# Shaping a minibinder's interface with a GRAM domain-containing protein

We begin with a 94-residue minibinder that lays its third and fourth helices across the strands and loops of its target, a GRAM domain-containing protein from Alteromonadales.

Here is the target: MSENILQSSKATLQRGAIHADGQLTVTATDVTFVPFNQQFGLGPYSFSRGSIANACASTAKAGGLLPISTDAIKISLDDGEVYEFILANTAQWLQTLNS

And the starting binder: SLRKIKKAYRKMIKVIEKVIFAVEYGGLSLKKRRKLLKAFKKVMYKLIEENPDLPDEVKMFIYNRVQAILNNADDIDVVLFVLERMEQYFKSLA

Predicted structure:
């Protein structure tokens, strides 16, 4: 039923100037983002790890809304969808996603 | 005006900092934490009402994060995460 969680942390989904805080979780098969306020309309999102075309370090945001945080990851899917997450320990997250 | 808007951001920072301190160091019961967070909502929404010239993006940011905090009042780590992101946000604007 439940899968083993490989990594989970609080994160901020970045979509243009709009941010949503939530929980980002990766398992052997899936990546899932669950926003803390689901009524805002940014998530939840879930996708297969097998659909990831690329995961790399990214600029925290386009614009000045979070000028202190520069640590983000960018996940590009095979279908062209792109997700950016502002989170701590980006190197560890990238190692996990690329494993 | 821009001066009034930046003054509102500085007021929001001060309110957020007081709430962070109380949540992190106040030893509050869950009941008292919920009461504090409801008061936080009232103060933040009053600041929005008093400052109609705030950008719509800022108002939506406040509504989203206040609701996230209230929905998760029993999870102190979520409450603090969202409050700290709010503080950083307004510091960048003030």
């Amino acid at each position: 039923m439940s899968e083993n969680i490989l990594q989970s942390s609080k994160a901020t989904l970045q979509r243009g100037a709009i941010h949503a805080d939530g929980q980002l979780t990766v398992t052997a098969t899936d990546v899932t983002f669950v926003p803390f306020n689901q009524q805002f309309g940014l998530g939840p999102y879930s996708f297969s790890r097998g659909s990831i075309a690329n995961a790399c370090a990214s600029t925290a945001k386009a614009g000045g809304l979070l000028p202190i945080s520069t640590d983000a990851i960018k996940i590009s899917l095979d279908d062209g969808e792109v997700y950016e997450f502002i989170l701590a320990n980006t190197a560890q997250w990238l190692q996990t996603l690329n494993s | 005006s821009l001066r009034k808007i930046k003054k509102a951001y500085r007021k929001m920072i001060k309110v957020i900092e007081k709430v962070i301190f109380a949540v992190e160091y106040g030893g509050l019961s869950l009941k008292k934490r919920r009461k504090l967070l409801k008061a936080f909502k009232k103060v933040m929404y009053k600041l929005i009402e008093e400052n109609p010239d705030l950008p719509d993006e800022v108002k939506m940011f406040i509504y989203n994060r206040v609701q996230a905090i209230l929905n998760n009042a029993d999870d102190i780590d979520v409450v603090l995460f969202v409050l700290e992101r709010m503080e950083q946000y307004f510091k960048s604007l003030a």

Helix 3 runs along the target loop carrying Phe36, Asn37 and Phe40, while helix 4 covers target strand residues including Lys10, Thr12 and Asp21. Every structure and effect here is computed, and none is confirmed by experiment. We compare each variant with the parent sequence, meaning the best binder so far.

## 1. Arg85→Met

Binder Arg85, on helix 4, hydrogen-bonds to target Thr12 and rests against target Ile86. With methionine, predicted binding is about the same, and we keep arginine. Methionine meets target Ile68 instead, so nonpolar contact may offset the lost bond.

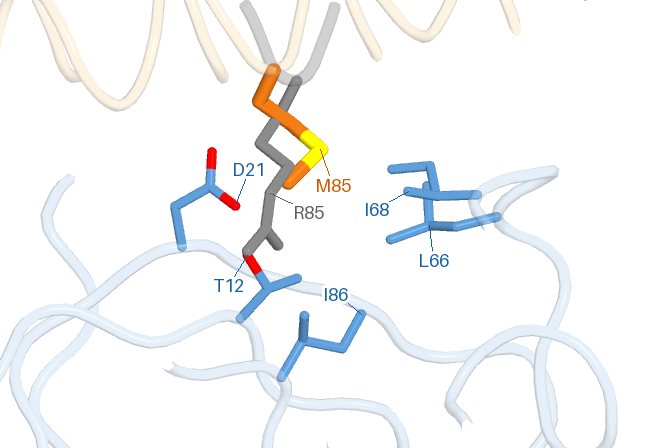
Arg85→Met, with the old side chain gray, the new one orange, and target residues including Thr12, Ile68 and Ile86 blue. Each close-up shows one of several predicted models, with close polar atoms joined by dashes; the text counts only contacts that most of the models share.

## 2. Glu57→Phe

On helix 3, binder Glu57 has no steady partner. Phenylalanine is predicted to strengthen binding greatly, giving us a new parent sequence. The ring lies against target Gly63, and binder Phe61 and Tyr89 both pick up target His19. Glycine leaves its backbone accessible, which probably suits a flat ring.

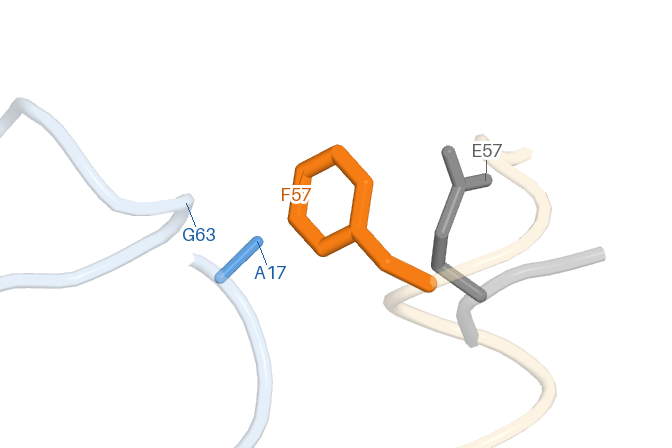
Glu57→Phe beside target Ala17 and Gly63.

## 3. Asn64→Met and Arg85→Gln

Binder Asn64 hydrogen-bonds to the target's Asn37 and His19 backbone, and binder Arg85 to the target's Thr12 and Ile86 backbone. These swaps are predicted to weaken binding sharply. Methionine keeps a backbone bond to target Asn37 and contact with target Phe40, while glutamine holds only target Thr12. Lost hydrogen bonds are the likely cost, though we cannot divide it between the swaps.

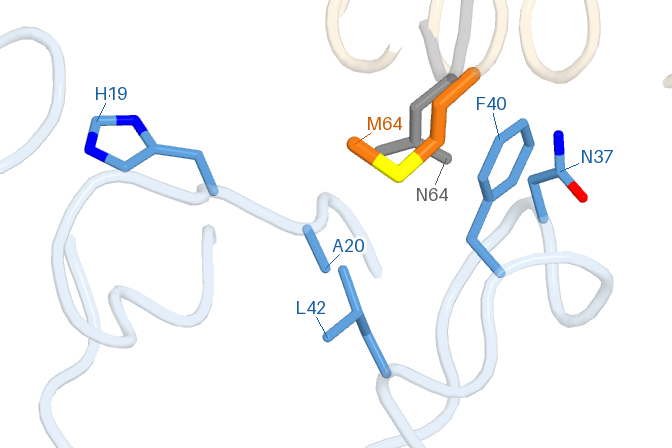
Asn64→Met among target His19, Asn37 and Phe40.

## 4. Phe57→Ser

Now serine replaces the binder ring lying on target Gly63. Predicted binding weakens, so phenylalanine stays. Serine finds no lasting contact, presumably because it is too short, and binder Asn64 loses two hydrogen bonds.

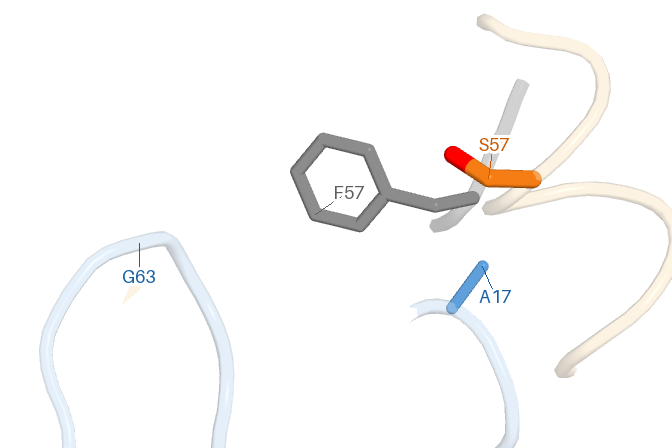
Phe57→Ser near target Ala17 and Gly63.

## 5. Met60→Val

Binder Met60 leans on target Phe40. Valine leaves predicted binding essentially unchanged, and the parent sequence stands. It reaches the same ring, suggesting that a smaller hydrophobic side chain is enough here.

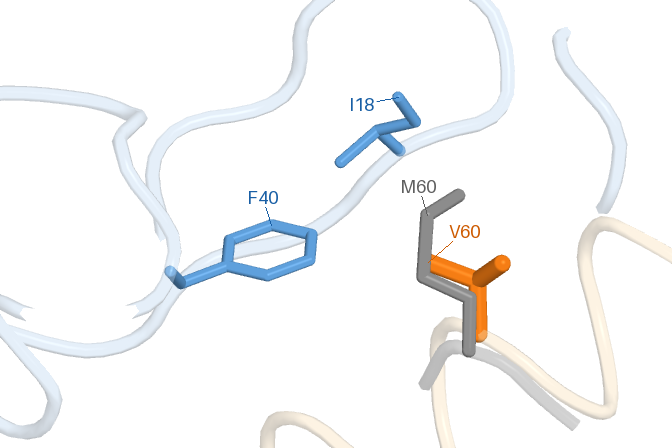
Met60→Val with target Ile18 and Phe40.

## 6. Ala68→Tyr and Asn72→Tyr

Binder Ala68 sits against target Phe36 and Asn37, and binder Asn72 hydrogen-bonds to that phenylalanine's backbone. Two tyrosines are predicted to weaken binding severely. The binder can no longer be placed reliably, so we have no new contacts to read. Crowding against the loop is a plausible cause.

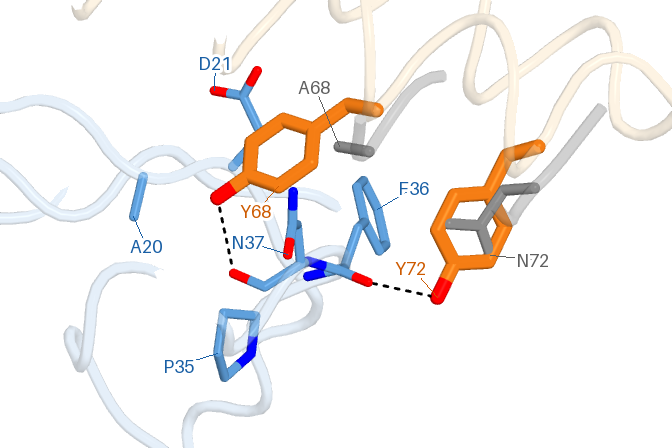
Ala68→Tyr and Asn72→Tyr by target Pro35, Phe36 and Asn37.

## 7. Phe61→Tyr and Phe81→Met

Binder Phe61 touches target Ala17, Ile18 and His19, while binder Phe81 spans target Lys10, Ala11, Asp21 and Phe36. The prediction is much weaker binding, with an uncertain arrangement of the complex. The added hydroxyl, the missing ring or both could be responsible.

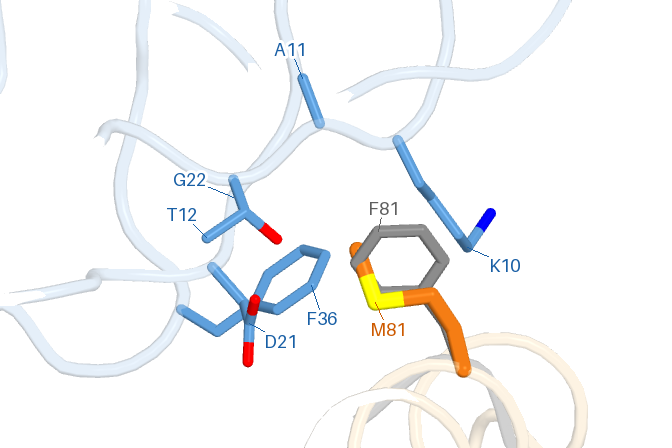
Phe81→Met amid target Lys10, Ala11, Asp21 and Phe36.

## 8. Val82→Arg and Leu93→Tyr

Binder Val82 contacts target Asp21 and Phe36, and binder Leu93 contacts target Ala62. This variant is predicted to weaken binding greatly and yields no dependable placement. Arginine could in principle pair with the aspartate, but either larger side chain may lack room.

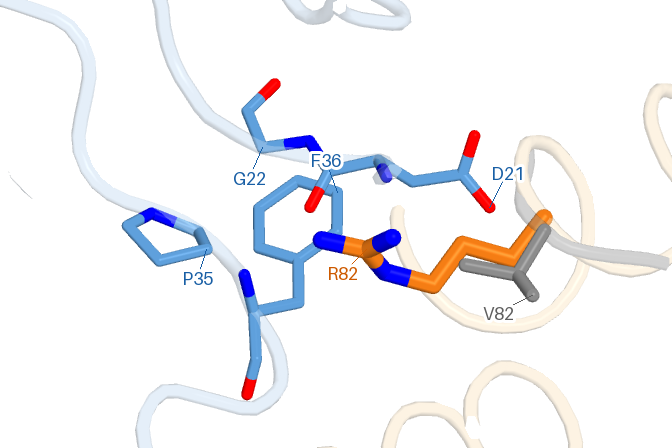
Val82→Arg, overlaid on the parent's pose, near target Asp21 and Phe36.

## 9. Asn71→Leu and Phe81→Leu

Binder Asn71 only grazes target Phe36 and Asn37, whereas binder Phe81 bridges the target's strands and loop. Together, the leucines are predicted to weaken binding. Binder Leu71 settles against target Asn37 and Gln39, but binder Leu81 loses target Ala11 and Phe36. That loss may outweigh the gain, although neither swap is tested alone.

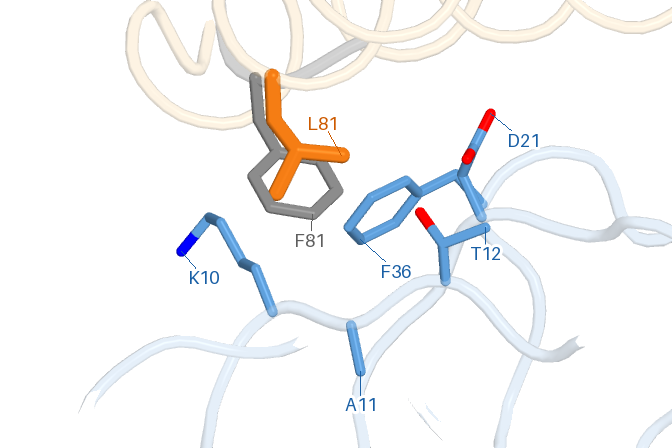
Phe81→Leu with target Lys10, Ala11, Asp21 and Phe36.

## 10. Phe81→Ser

Here we change only binder Phe81, the ring reaching from target Lys10 to target Phe36. Serine is predicted to weaken binding drastically, leaving no trustworthy model of the complex. A small polar group probably cannot cover the surface that the ring buries.

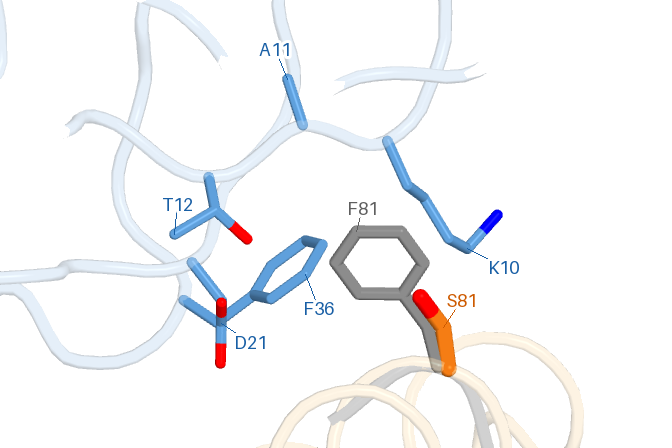
Phe81→Ser, set on the parent's pose, facing target Lys10, Asp21 and Phe36.

## 11. Asn64→His and Arg65→Met

Binder Asn64 links target His19 and Asn37 through hydrogen bonds, and binder Arg65 forms a salt bridge with target Asp21. Predicted binding is far weaker after both swaps, and the binder's position is unresolved. Methionine cannot form a salt bridge, and histidine may not match asparagine's bonding geometry. Either could matter.

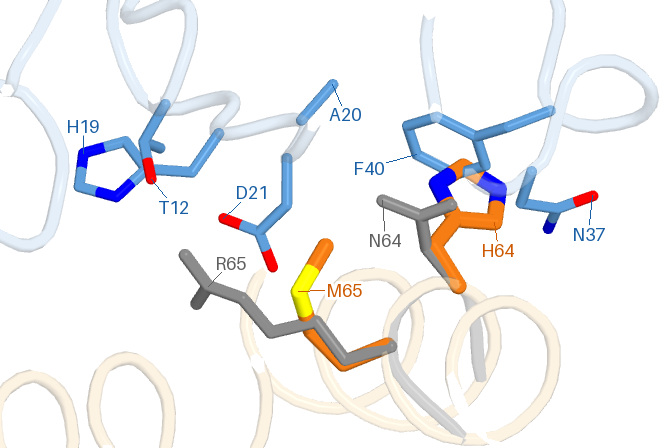
Asn64→His and Arg65→Met, superimposed on the parent's pose, with target His19, Asp21 and Asn37.

## 12. Phe81→Lys and Leu93→Gln

Binder Phe81 covers the patch around target Ala11, and binder Leu93 rests on target Ala62. Making both polar is predicted to weaken binding heavily. No reliable arrangement emerges, and lost hydrophobic packing is a reasonable guess at why.

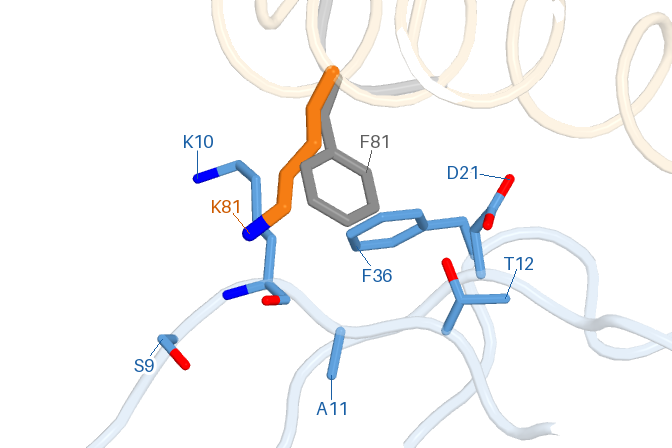
Phe81→Lys, placed in the parent's pose, among target Lys10, Ala11 and Asp21.

## 13. Phe57→Glu and Met60→Leu

Binder Phe57 and Met60 touch target Gly63 and Phe40, respectively. This pair of swaps is predicted to weaken binding. Leucine preserves methionine's contact, while glutamate merely brushes target Ala17. Given the earlier single swaps at both positions, losing the ring is the likelier cause.

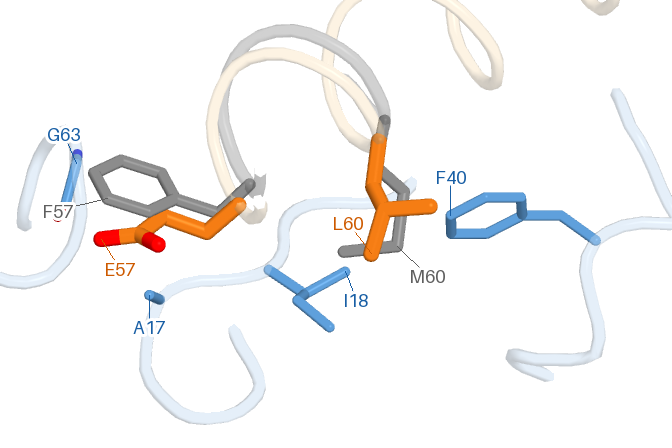
Phe57→Glu and Met60→Leu alongside target Ala17, Phe40 and Gly63.

## 14. Phe81→Lys

We return to the binder ring beside target Lys10 and Asp21, this time leaving binder Leu93 intact. Lysine alone is predicted to weaken binding greatly, again without a credible placement. The nearby aspartate apparently cannot make up for removing the ring and putting a charge beside another lysine.

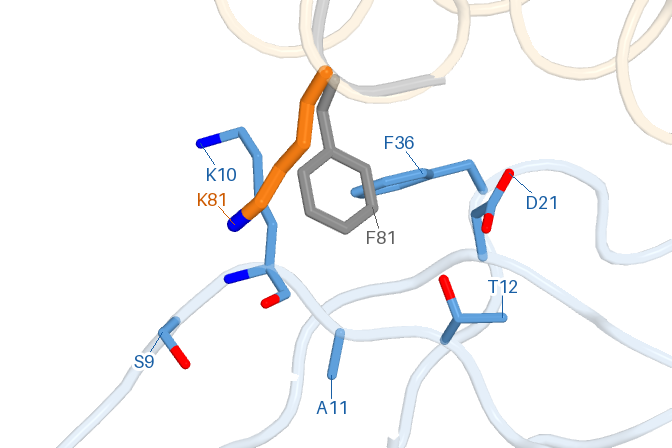
Phe81→Lys alone, overlaid on the parent's pose, with target Lys10, Asp21 and Phe36.

## 15. Ala68→Leu

Binder Ala68 tucks its methyl group against target Phe36 and Asn37. With leucine, predicted binding weakens steeply, and we cannot say where the binder sits. Since leucine is also nonpolar, size is the probable problem, which fits the variant carrying tyrosine here.

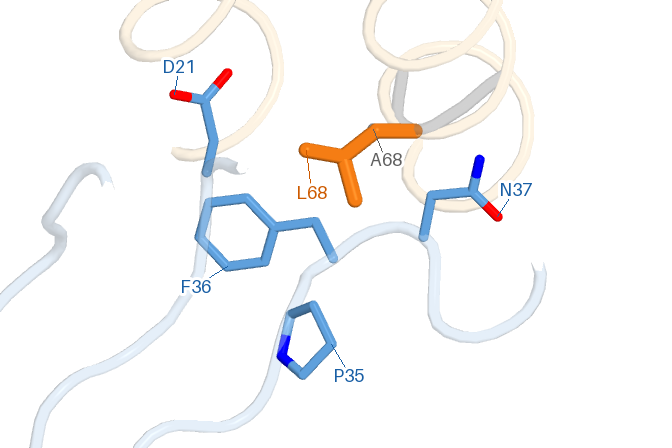
Ala68→Leu, set on the parent's pose, next to target Phe36 and Asn37.

## 16. Asn71→Gln and Ser92→Ala

Binder Asn71 scarcely reaches target Phe36 and Asn37, and binder Ser92 lies against target Ile68. These swaps are predicted to strengthen binding, and both enter the parent sequence. Glutamine hydrogen-bonds to the target's Asn37 and Gln38 backbone, while alanine makes only light contact. Glutamine's extra reach may help, but binder Tyr89 also gains bonds to the target's backbone, and neither swap is isolated.

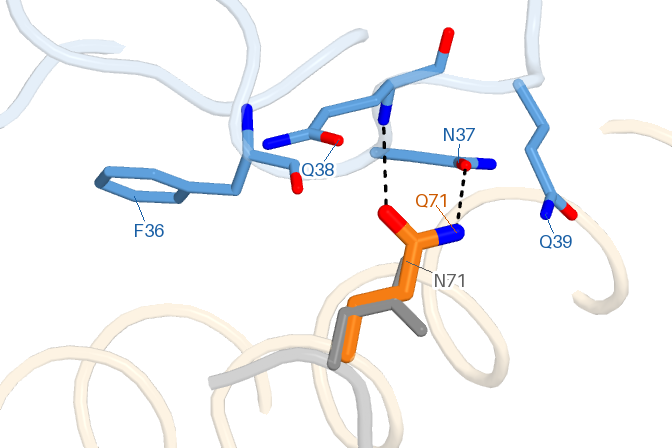
Asn71→Gln beside target Asn37, Gln38 and Gln39.

## 17. Arg65→Lys

Binder Arg65 pairs its charge with target Asp21. Lysine is predicted to strengthen binding, and we carry it forward. It keeps the salt bridge and also packs against the aspartate, while binder Phe61 regains target His19. Some contacts elsewhere disappear, so a closer fit of the slimmer side chain is only a tentative explanation.

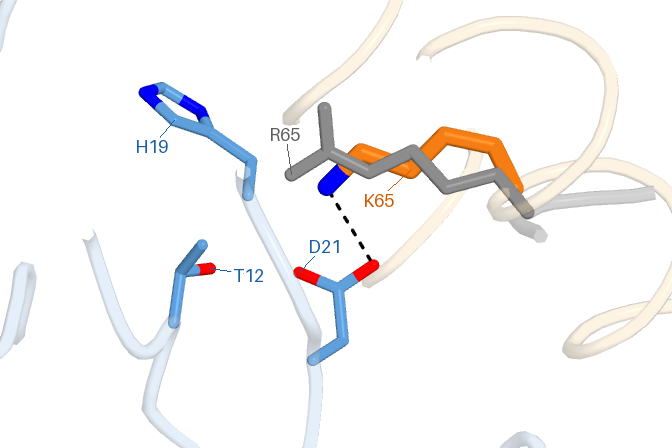
Arg65→Lys with target Thr12, His19 and Asp21.

## What this target wants

The best design overall carries Glu57→Phe, Arg65→Lys, Asn71→Gln and Ser92→Ala, and is predicted to bind far more strongly than the start.

Its sequence is: SLRKIKKAYRKMIKVIEKVIFAVEYGGLSLKKRRKLLKAFKKVMYKLIEENPDLPDFVKMFIYNKVQAILQNADDIDVVLFVLERMEQYFKALA

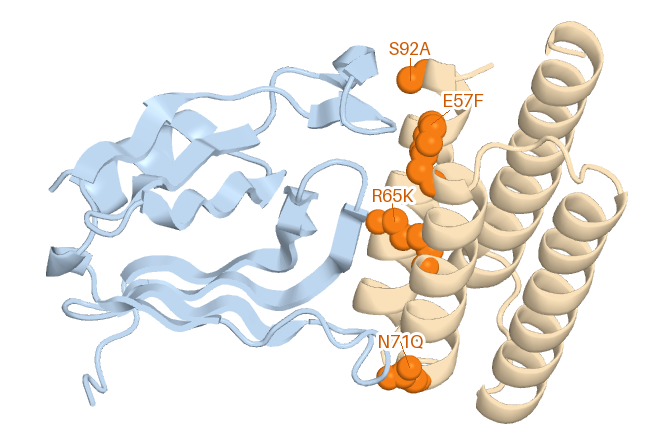
The final complex, with the target pale blue, the binder pale orange and the side chains that differ from the start as orange spheres.

The predictions favor two phenylalanines on the binder: Phe57 against target Ala17 and Gly63, and Phe81 over target Lys10, Ala11 and Asp21. They also favor a positive charge at binder position 65 facing target Asp21, with lysine ahead of arginine.

Along the target's Phe36 to Phe40 loop, the preferred binder has a small Ala68 and a hydrophobic residue at 60, where methionine and valine both serve. Binder Asn64, Gln71 and Asn72 hydrogen-bond to that loop, though the evidence for each comes from paired swaps. Binder position 85 appears more forgiving, accepting methionine for arginine.

What the predictions advise against is bulk at binder position 68, a small or charged residue at 81, and giving up the ring at 57.